The starting design was a 122-residue nanobody set against a helix-turn-helix type 11 domain-containing protein from an uncultured archaeon, which it met with its CDR loops and part of its framework. Every structure and ranking here reflects a computational prediction of the interface, and none was measured in a laboratory. Residues are numbered sequentially along each chain, not by an antibody scheme.

Target: MRRSSLDIKKAILTVLKKEGEVSLRELDIKVNTNYKTIREQVKELEFFKQVEIIKHEKSEKTGRPFTSVKLTE

Starting nanobody: QVQLQESGGGLVQAGGSLRLSCAASGSTFSSEYFGWYRQAPGKEREFVATIKSDGSTLYADSVKGRFTISRDNAKNTVYLQMNSLKPEDTAVYYCAVIKVYYSVPLNMRYYWGQGTQVTVSS

A model of the two together, with the target as the first chain:
């Protein structure tokens, strides 16, 4: 059976509750979906103030910009 | 209990326009958040547009600039104006009431209408 959009949102929120701030790349892997889906779901969650999207200029590991997500306070 | 009835779907040629309506009953319409979602055969239901009670909106990237969500509190109706339609827009379109629990971020609830078919031919 295909996961619903609501099931994907619940999975995202569960991961963030356990792990705090998680990169979009890690979130995609942990929720086991595709990057288009994870980005859209996170944008909806941000719109409803469930998460905060954080843009980083430079990764400590790669030196490249990346985006992470955390639950709103 | 909220009840939603979509209308305005149909067959339209690519480049054409349709306006979907969603009549809501059994709710305090002016305080509710609403959205449009769509589902093509064999695919997951996907986000199209949403509107908060304050009138702020969010659109999926694939529909920005072509679709407009709006609400009319006097008529208890939510609209989706769809312009420059493409075959890829073919789907069943669902209206939803969205309940958001801001004090506990693990819970959002959707209340769905029955859906209206939109078919865009080339």
């Amino acid at each position: 059976m295909r996961r619903s959009s609501l099931d994907i949102k619940k999975a995202i929120l569960t991961v963030l509750k356990k792990e705090g701030e998680v990169s979009l790349r890690e979130l995609d892997i942990k929720v086991n979906t595709n990057y288009k889906t994870i980005r859209e779901q996170v944008k909806e969650l941000e719109f409803f103030k469930q998460v905060e999207i954080i843009k980083h200029e430079k990764s400590e590991k790669t030196g490249r910009p990346f985006t992470s997500v955390k639950l709103t306070e | 209990q909220v009840q939603l009835q979509e209308s305005g779907g149909g067959l339209v040629q690519a480049g054409g326009s349709l306006r979907l309506s969603c009549a809501a009953s059994g709710s305090t319409f002016s305080s509710e958040y609403f959205g449009w979602y769509r589902q093509a055969p064999g695919k997951e239901r996907e986000f199209v547009a949403t509107i908060k009670s304050d009138g702020s909106t969010l659109y999926a990237d694939s529909v920005k600039g072509r679709f407009t969500i709006s609400r009319d509190n006097a008529k208890n109706t939510v609209y989706l104006q769809m312009n420059s339609l493409k075959p890829e827009d073919t789907a069943v379109y669902y209206c939803a009431v969205i309940k958001v629990y801001y004090s506990v971020p693990l819970n959002m609830r959707y209340y769905w209408g029955q859906g209206t078919q939109v078919t865009v031919s080339s």

The binder's Tyr33 in CDR1, Thr50, Lys52 and Leu58 in CDR2, and Ile98, Val100 and Met108 in CDR3 gathered around the target's Phe47 and Phe48. From the framework, Tyr37 hydrogen-bonded to target Glu44, and Asp61 formed a salt bridge with target Lys43. Each candidate was made from the reference, the best design up to that point, and compared with it.

The first candidate was L58I+V100N+P105Y. Binder Leu58 had rested on the target's Lys43, Glu44 and Phe47, and Val100 on its Phe48, while Pro105 in CDR3 had no consistent partner. It ranked lower and was dropped. No reliable pose emerged, so the new contacts could not be read, though reshaping one nonpolar contact and making another polar may have been costly.

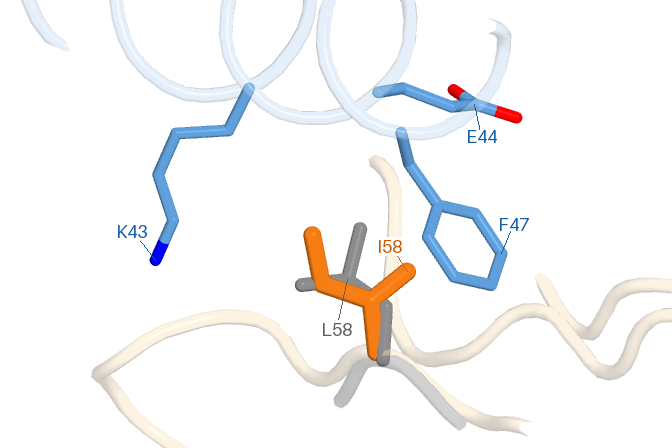
L58I beside target Lys43, Glu44 and Phe47, with the old side chain in gray, the new one in orange and target residues in blue. These views use one predicted model apiece and draw its polar contacts as dashes; the description keeps to bonds found in a majority of the models.

Next came T57I+V104I+L106G. In the binder, Thr57 of CDR2 had only grazed target Phe47, Val104 of CDR3 had made no lasting contact, and Leu106 had leaned on target Leu13. This candidate ranked higher and became the reference. Both isoleucines stayed as peripheral as their predecessors, but the backbone of Gly106 hydrogen-bonded to target Gln50. Glycine may have let the loop bend toward that partner, although no mutation here was tested alone.

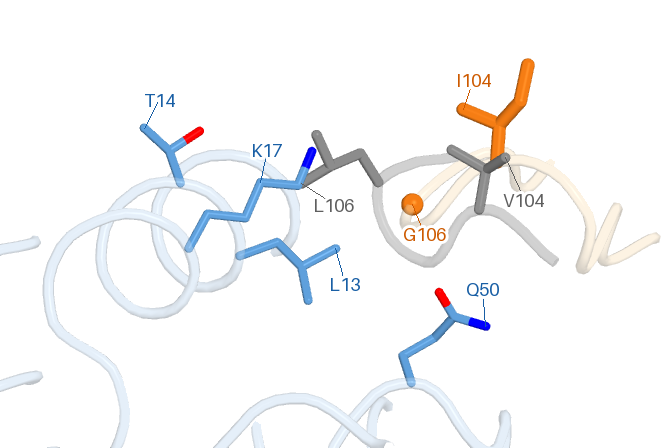
L106G and V104I with target Leu13, Thr14, Lys17 and Gln50.

Y102D replaced a CDR3 tyrosine that lay against target Lys49. The ranking was essentially unchanged, and the reference stayed. Asp102 found no stable partner despite the nearby positive charge, which suggested that the tyrosine's contact contributed little.

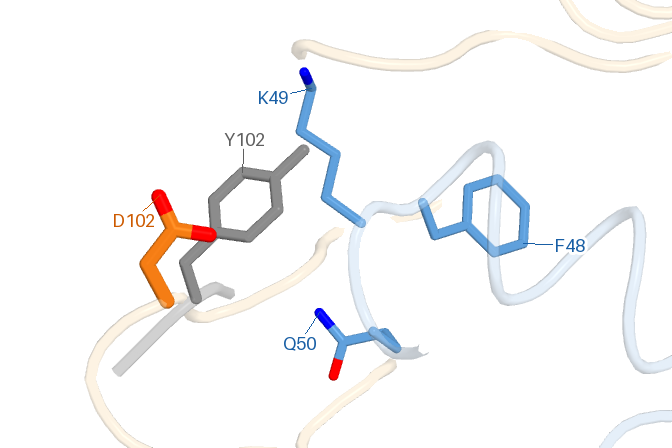
Y102D near target Phe48, Lys49 and Gln50.

Y33G+Y102W+G106R altered that same tyrosine, the glycine bonded to target Gln50, and binder Tyr33, which by then covered both target phenylalanines and hydrogen-bonded to the backbone of Phe47. The combination ranked lower. Trp102 still met Lys49, and Arg106 lay against Gln50 while hydrogen-bonding to target Thr72 and the backbone of Glu73. Gly33, however, hardly reached Phe48. New polar contacts at the edge apparently could not make up for losing a central ring, the loop's glycine, or both.

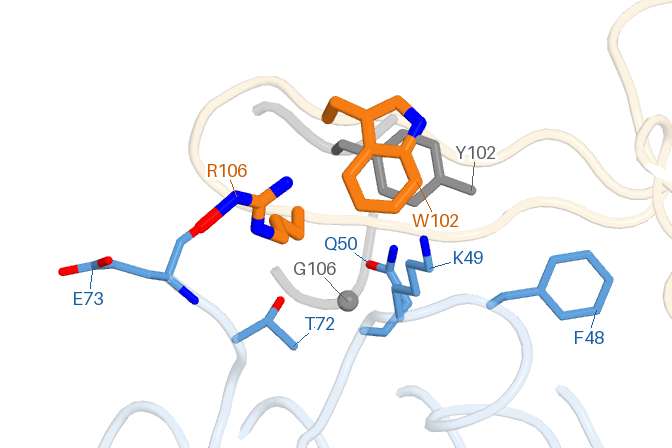
G106R and Y102W with target Phe48, Lys49, Gln50, Thr72 and Glu73, the old binder overlaid on the new pose.

P105L changed a CDR3 proline that only brushed target Gln50. It ranked higher and was carried forward. Leu105 settled against Gln50 and against Leu71, on a target strand. As the sole mutation it earned the credit, probably because the longer nonpolar side chain covered surface that proline could not reach.

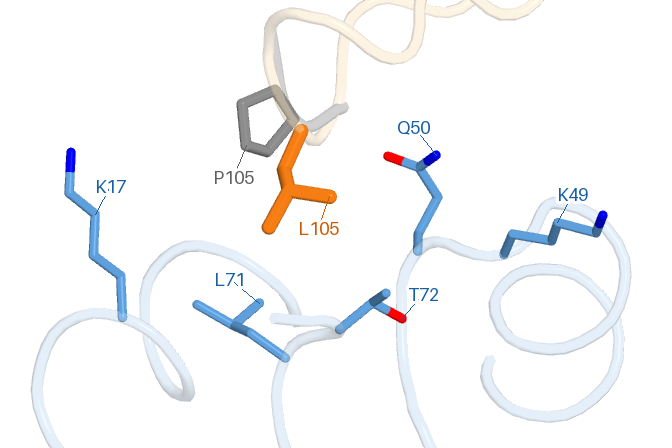
P105L among target Lys17, Lys49, Gln50, Leu71 and Thr72.

L58E put a charge in place of the CDR2 leucine that spanned target Lys43, Glu44 and Phe47. The candidate ranked far lower. Glu58 formed a salt bridge with Lys43 and still touched Phe47, and the backbone of binder Tyr59 also bonded to Lys43. Yet position 58 no longer rested on Glu44, and binder Glu46 now sat near the like-charged target Glu40. The salt bridge seemed a poor trade for leucine's close fit, especially beside an acidic stretch of helix.

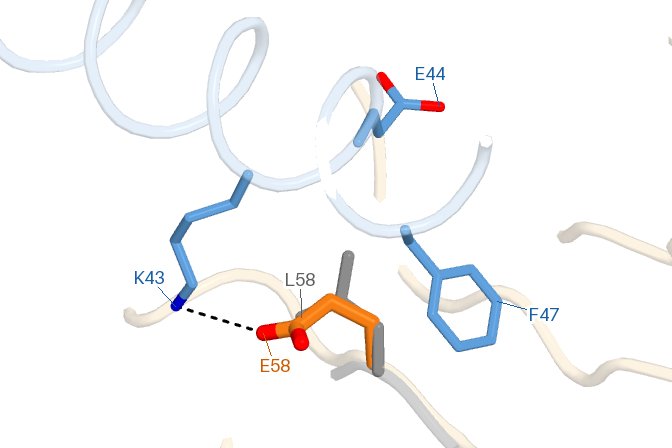
L58E facing target Lys43, Glu44 and Phe47.

In I57Y+V100I+Y102V, the outgoing binder residues were Ile57, at the fringe of target Phe47, Val100, on Phe48, and Tyr102, on Lys49. A lower ranking left the reference in place. Tyr57 remained marginal, Ile100 kept the Phe48 contact, and Val102 lost touch with the target. Since aspartate had given up the same Lys49 contact at no evident cost, the contacts did not explain the drop.

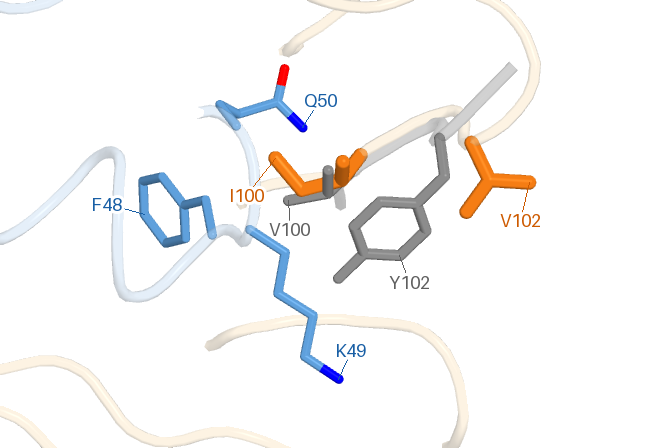
V100I and Y102V with target Phe48, Lys49 and Gln50.

L105R+Y110P exchanged the leucine on target Gln50 and Leu71, along with a CDR3 tyrosine that lightly touched target Leu6, Lys9, Glu44 and Phe48. This pair ranked far lower. Arg105 merely skimmed Leu13 and Pro110 lay on Leu6, while binder Tyr33 lost its hydrogen bond and Tyr102 left Lys49. Arginine was probably ill suited to a nonpolar patch, and proline may have distorted the base of the loop.

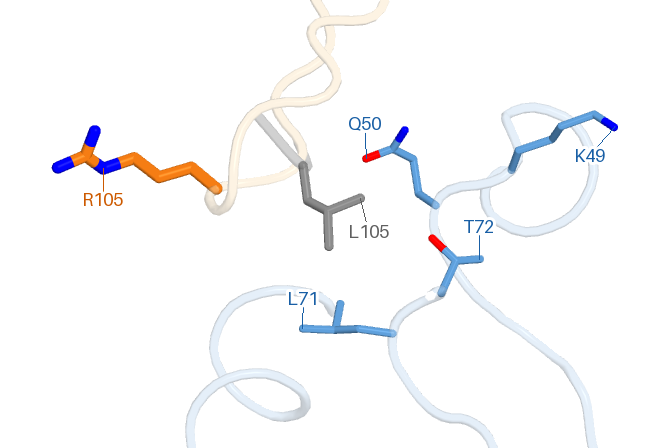
L105R with target Lys49, Gln50, Leu71 and Thr72.

I98T+G106N involved two more CDR3 positions: Ile98 had pressed on target Phe48, and Gly106 had supplied the backbone bond to Gln50. It ranked far below the reference. Thr98 still met Phe48, but Asn106 made only a glancing contact with target Lys10, and binder Leu105 came away from both Gln50 and Leu71. A side chain at 106 may have displaced the loop, while threonine offered Phe48 less nonpolar surface.

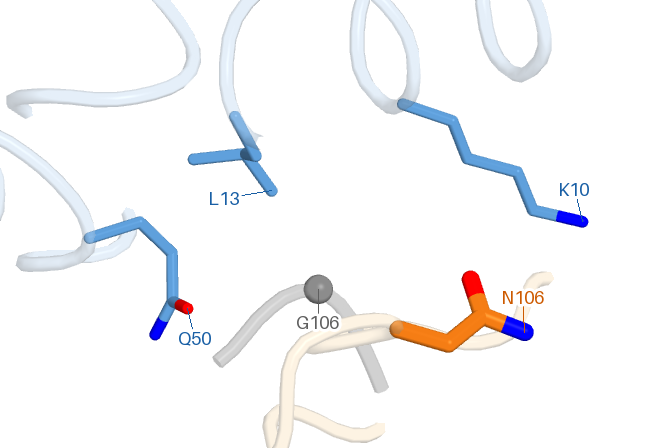
G106N near target Lys10, Leu13 and Gln50.

The candidate T50R+S56T+Y102F changed binder Thr50, which sat against both target phenylalanines, Ser56, at the edge of Phe47, and Tyr102, on Lys49. It ranked much lower, and the prediction settled on no dependable pose. A long, charged arginine crowding the aromatic pair was a plausible cause, though the other mutations could not be cleared.

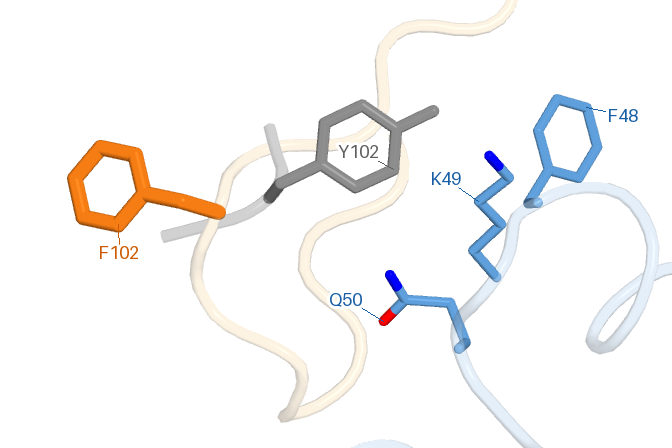
Y102F beside target Phe48, Lys49 and Gln50.

Y33V+S56F+L58Q replaced three binder residues around target Phe47: Tyr33, which covered it and bonded to its backbone, Ser56, which grazed it, and Leu58, which bridged it with Lys43 and Glu44. The result ranked far lower, again without a trustworthy pose. Removing the ring at 33 while making 58 polar probably took too much from the core.

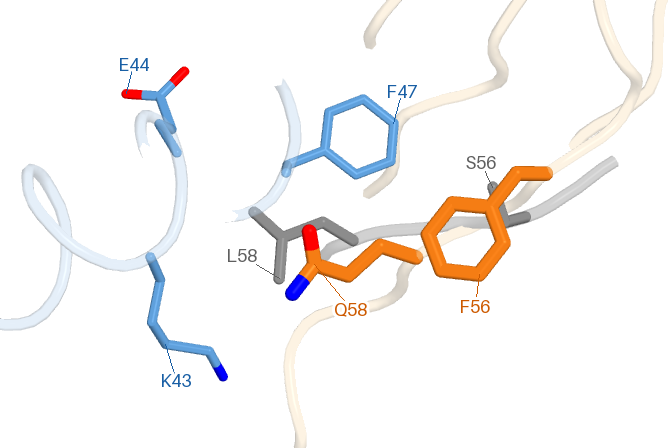
L58Q and S56F with target Lys43, Glu44 and Phe47.

K52R+Y101N followed. Binder Lys52 had rested on target Phe47, close to the like charge of Lys49, and Tyr101 in CDR3 had lacked a regular partner. The candidate ranked higher and took over as the reference. Arg52 lay against both Phe47 and Lys49 and hydrogen-bonded to the Phe47 backbone, while Asn101 stayed clear of the target. Elsewhere, binder Leu105 shifted from Gln50 to Leu13, and Tyr37 lost its bond to target Glu44. Arginine's flat, hydrogen-bonding tip may have outweighed the remaining repulsion, but a contribution from Y101N could not be excluded.

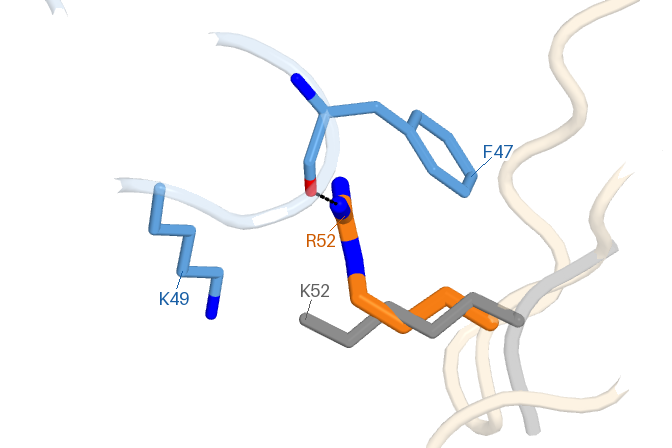
K52R with target Phe47 and Lys49.

Y33F+L105F+M108I acted on binder Tyr33, over the target phenylalanines, Leu105, on target Leu13 and Leu71, and Met108, on target Lys9, Leu45 and Phe48. It ranked about level with the reference, which was retained. Phe33 covered both rings without the hydrogen bond, Phe105 added Lys17 to its partners, and Ile108 met Leu6, Phe48 and Gln50. Binder Gly106 lost its bond to Gln50, while Tyr37 and Tyr110 gained bonds to target Glu44 and Lys9. These positions seemed to accept other nonpolar residues, although gains and losses may have cancelled.

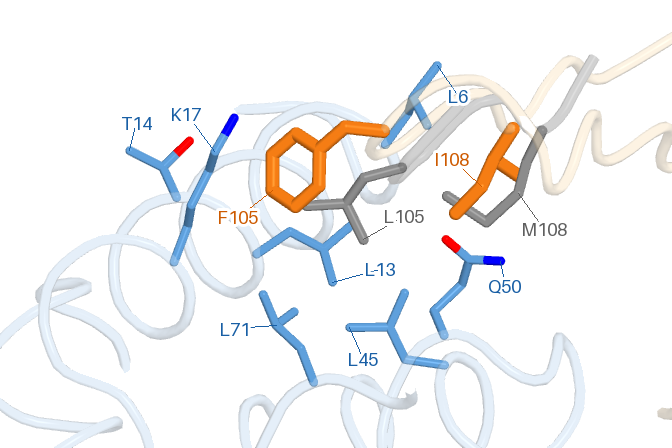
M108I and L105F amid target Leu6, Leu13, Thr14, Lys17, Leu45, Gln50 and Leu71.

With Y33M+I57L+G106S, the binder gave up Tyr33 on the aromatic pair, Ile57 at the margin of target Phe47, and Gly106, bonded to Gln50. The ranking fell far lower. Met33 reached only Phe48, Leu57 stayed peripheral, and Ser106 lay on Leu13 instead of bonding to Gln50. Binder Arg52 also stopped resting on Lys49. As with Y33G+Y102W+G106R, the ring and the glycine went together, so either loss could have been responsible.

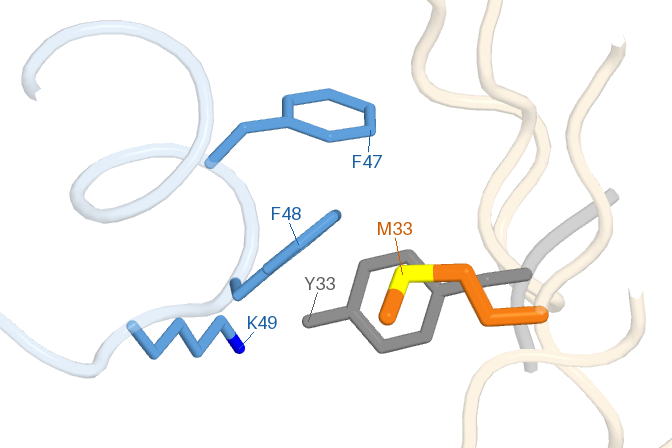
Y33M with target Phe47, Phe48 and Lys49.

S56T+L58Y enlarged two CDR2 residues: Ser56, by now lying on target Phe47, and Leu58, on Lys43, Glu44 and Phe47. This candidate ranked far lower. Both replacements kept the same partners, and binder Leu105 slid from Leu13 back to Gln50. The contacts offered no clear explanation, although the result fitted a site sensitive to side-chain shape.

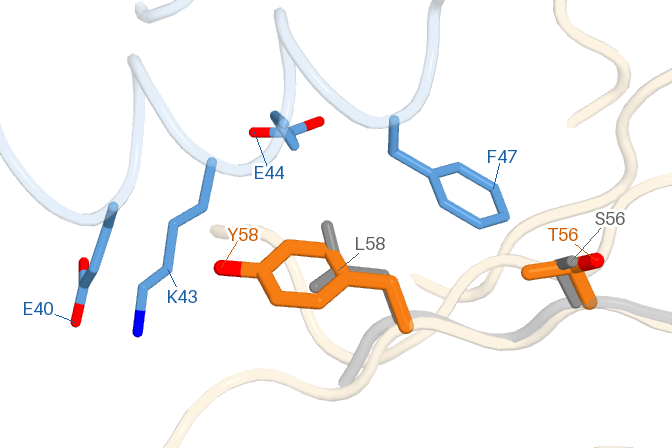
L58Y and S56T with target Glu40, Lys43, Glu44 and Phe47.

L58I+I98R changed the leucine across target Lys43, Glu44 and Phe47 and the isoleucine on Phe48. It ranked far lower and yielded no credible pose. Burying a charge beside Phe48 was a likely problem, but isoleucine at 58 had also appeared in an earlier candidate without a reliable pose and may have shared the blame.

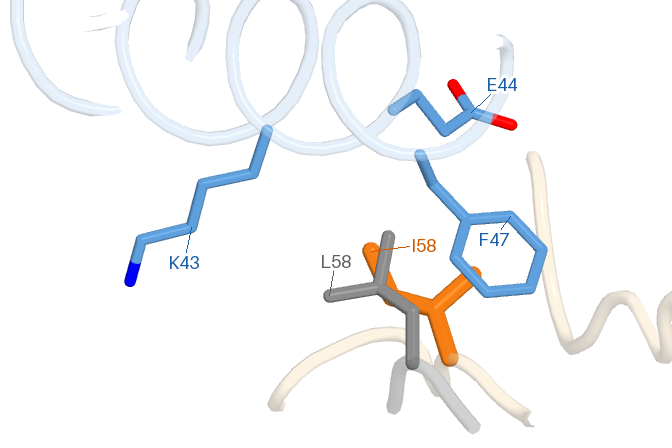
L58I against target Lys43, Glu44 and Phe47.

The best design overall was the reference established by K52R+Y101N, which carried K52R+T57I+Y101N+V104I+P105L+L106G. It ranked far higher than the starting design, and its predicted interface was of moderate confidence.

Final nanobody: QVQLQESGGGLVQAGGSLRLSCAASGSTFSSEYFGWYRQAPGKEREFVATIRSDGSILYADSVKGRFTISRDNAKNTVYLQMNSLKPEDTAVYYCAVIKVNYSILGNMRYYWGQGTQVTVSS

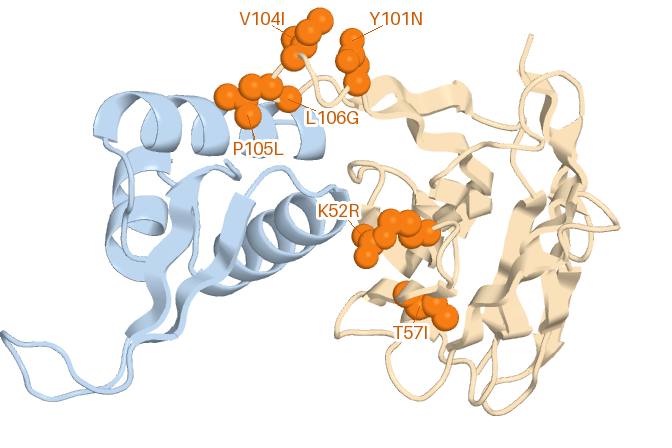
The whole final complex, with the target in pale blue, the binder in pale orange and the side chains that differ from the start as orange spheres.

Taken together, the predictions favored a binder that enclosed the target's Phe47 and Phe48 with an aromatic ring at binder position 33, a compact Thr50, and nonpolar Ile98, Val100 and Met108. They favored leucine at 58, across target Lys43, Glu44 and Phe47, since every candidate that replaced it ranked lower, though only glutamate was tested alone. In CDR3, they favored leucine or possibly phenylalanine at 105, against target Leu13 and Leu71, followed by glycine at 106, with its backbone near Gln50. Around this core, the best model placed Arg52 at the backbone of target Phe47 and paired binder Glu32, Glu44 and Asp61 with target Lys49, Arg2, and Arg39 and Lys43, respectively. Position 102 appeared less demanding.

The predictions disfavored candidates that put charged or more polar residues on the nonpolar contacts, removed the ring at 33, or restored a side chain at 106, although most such mutations came in groups. An added salt bridge or hydrogen bond at the rim did not rescue the modelled interface when the central fit was disturbed.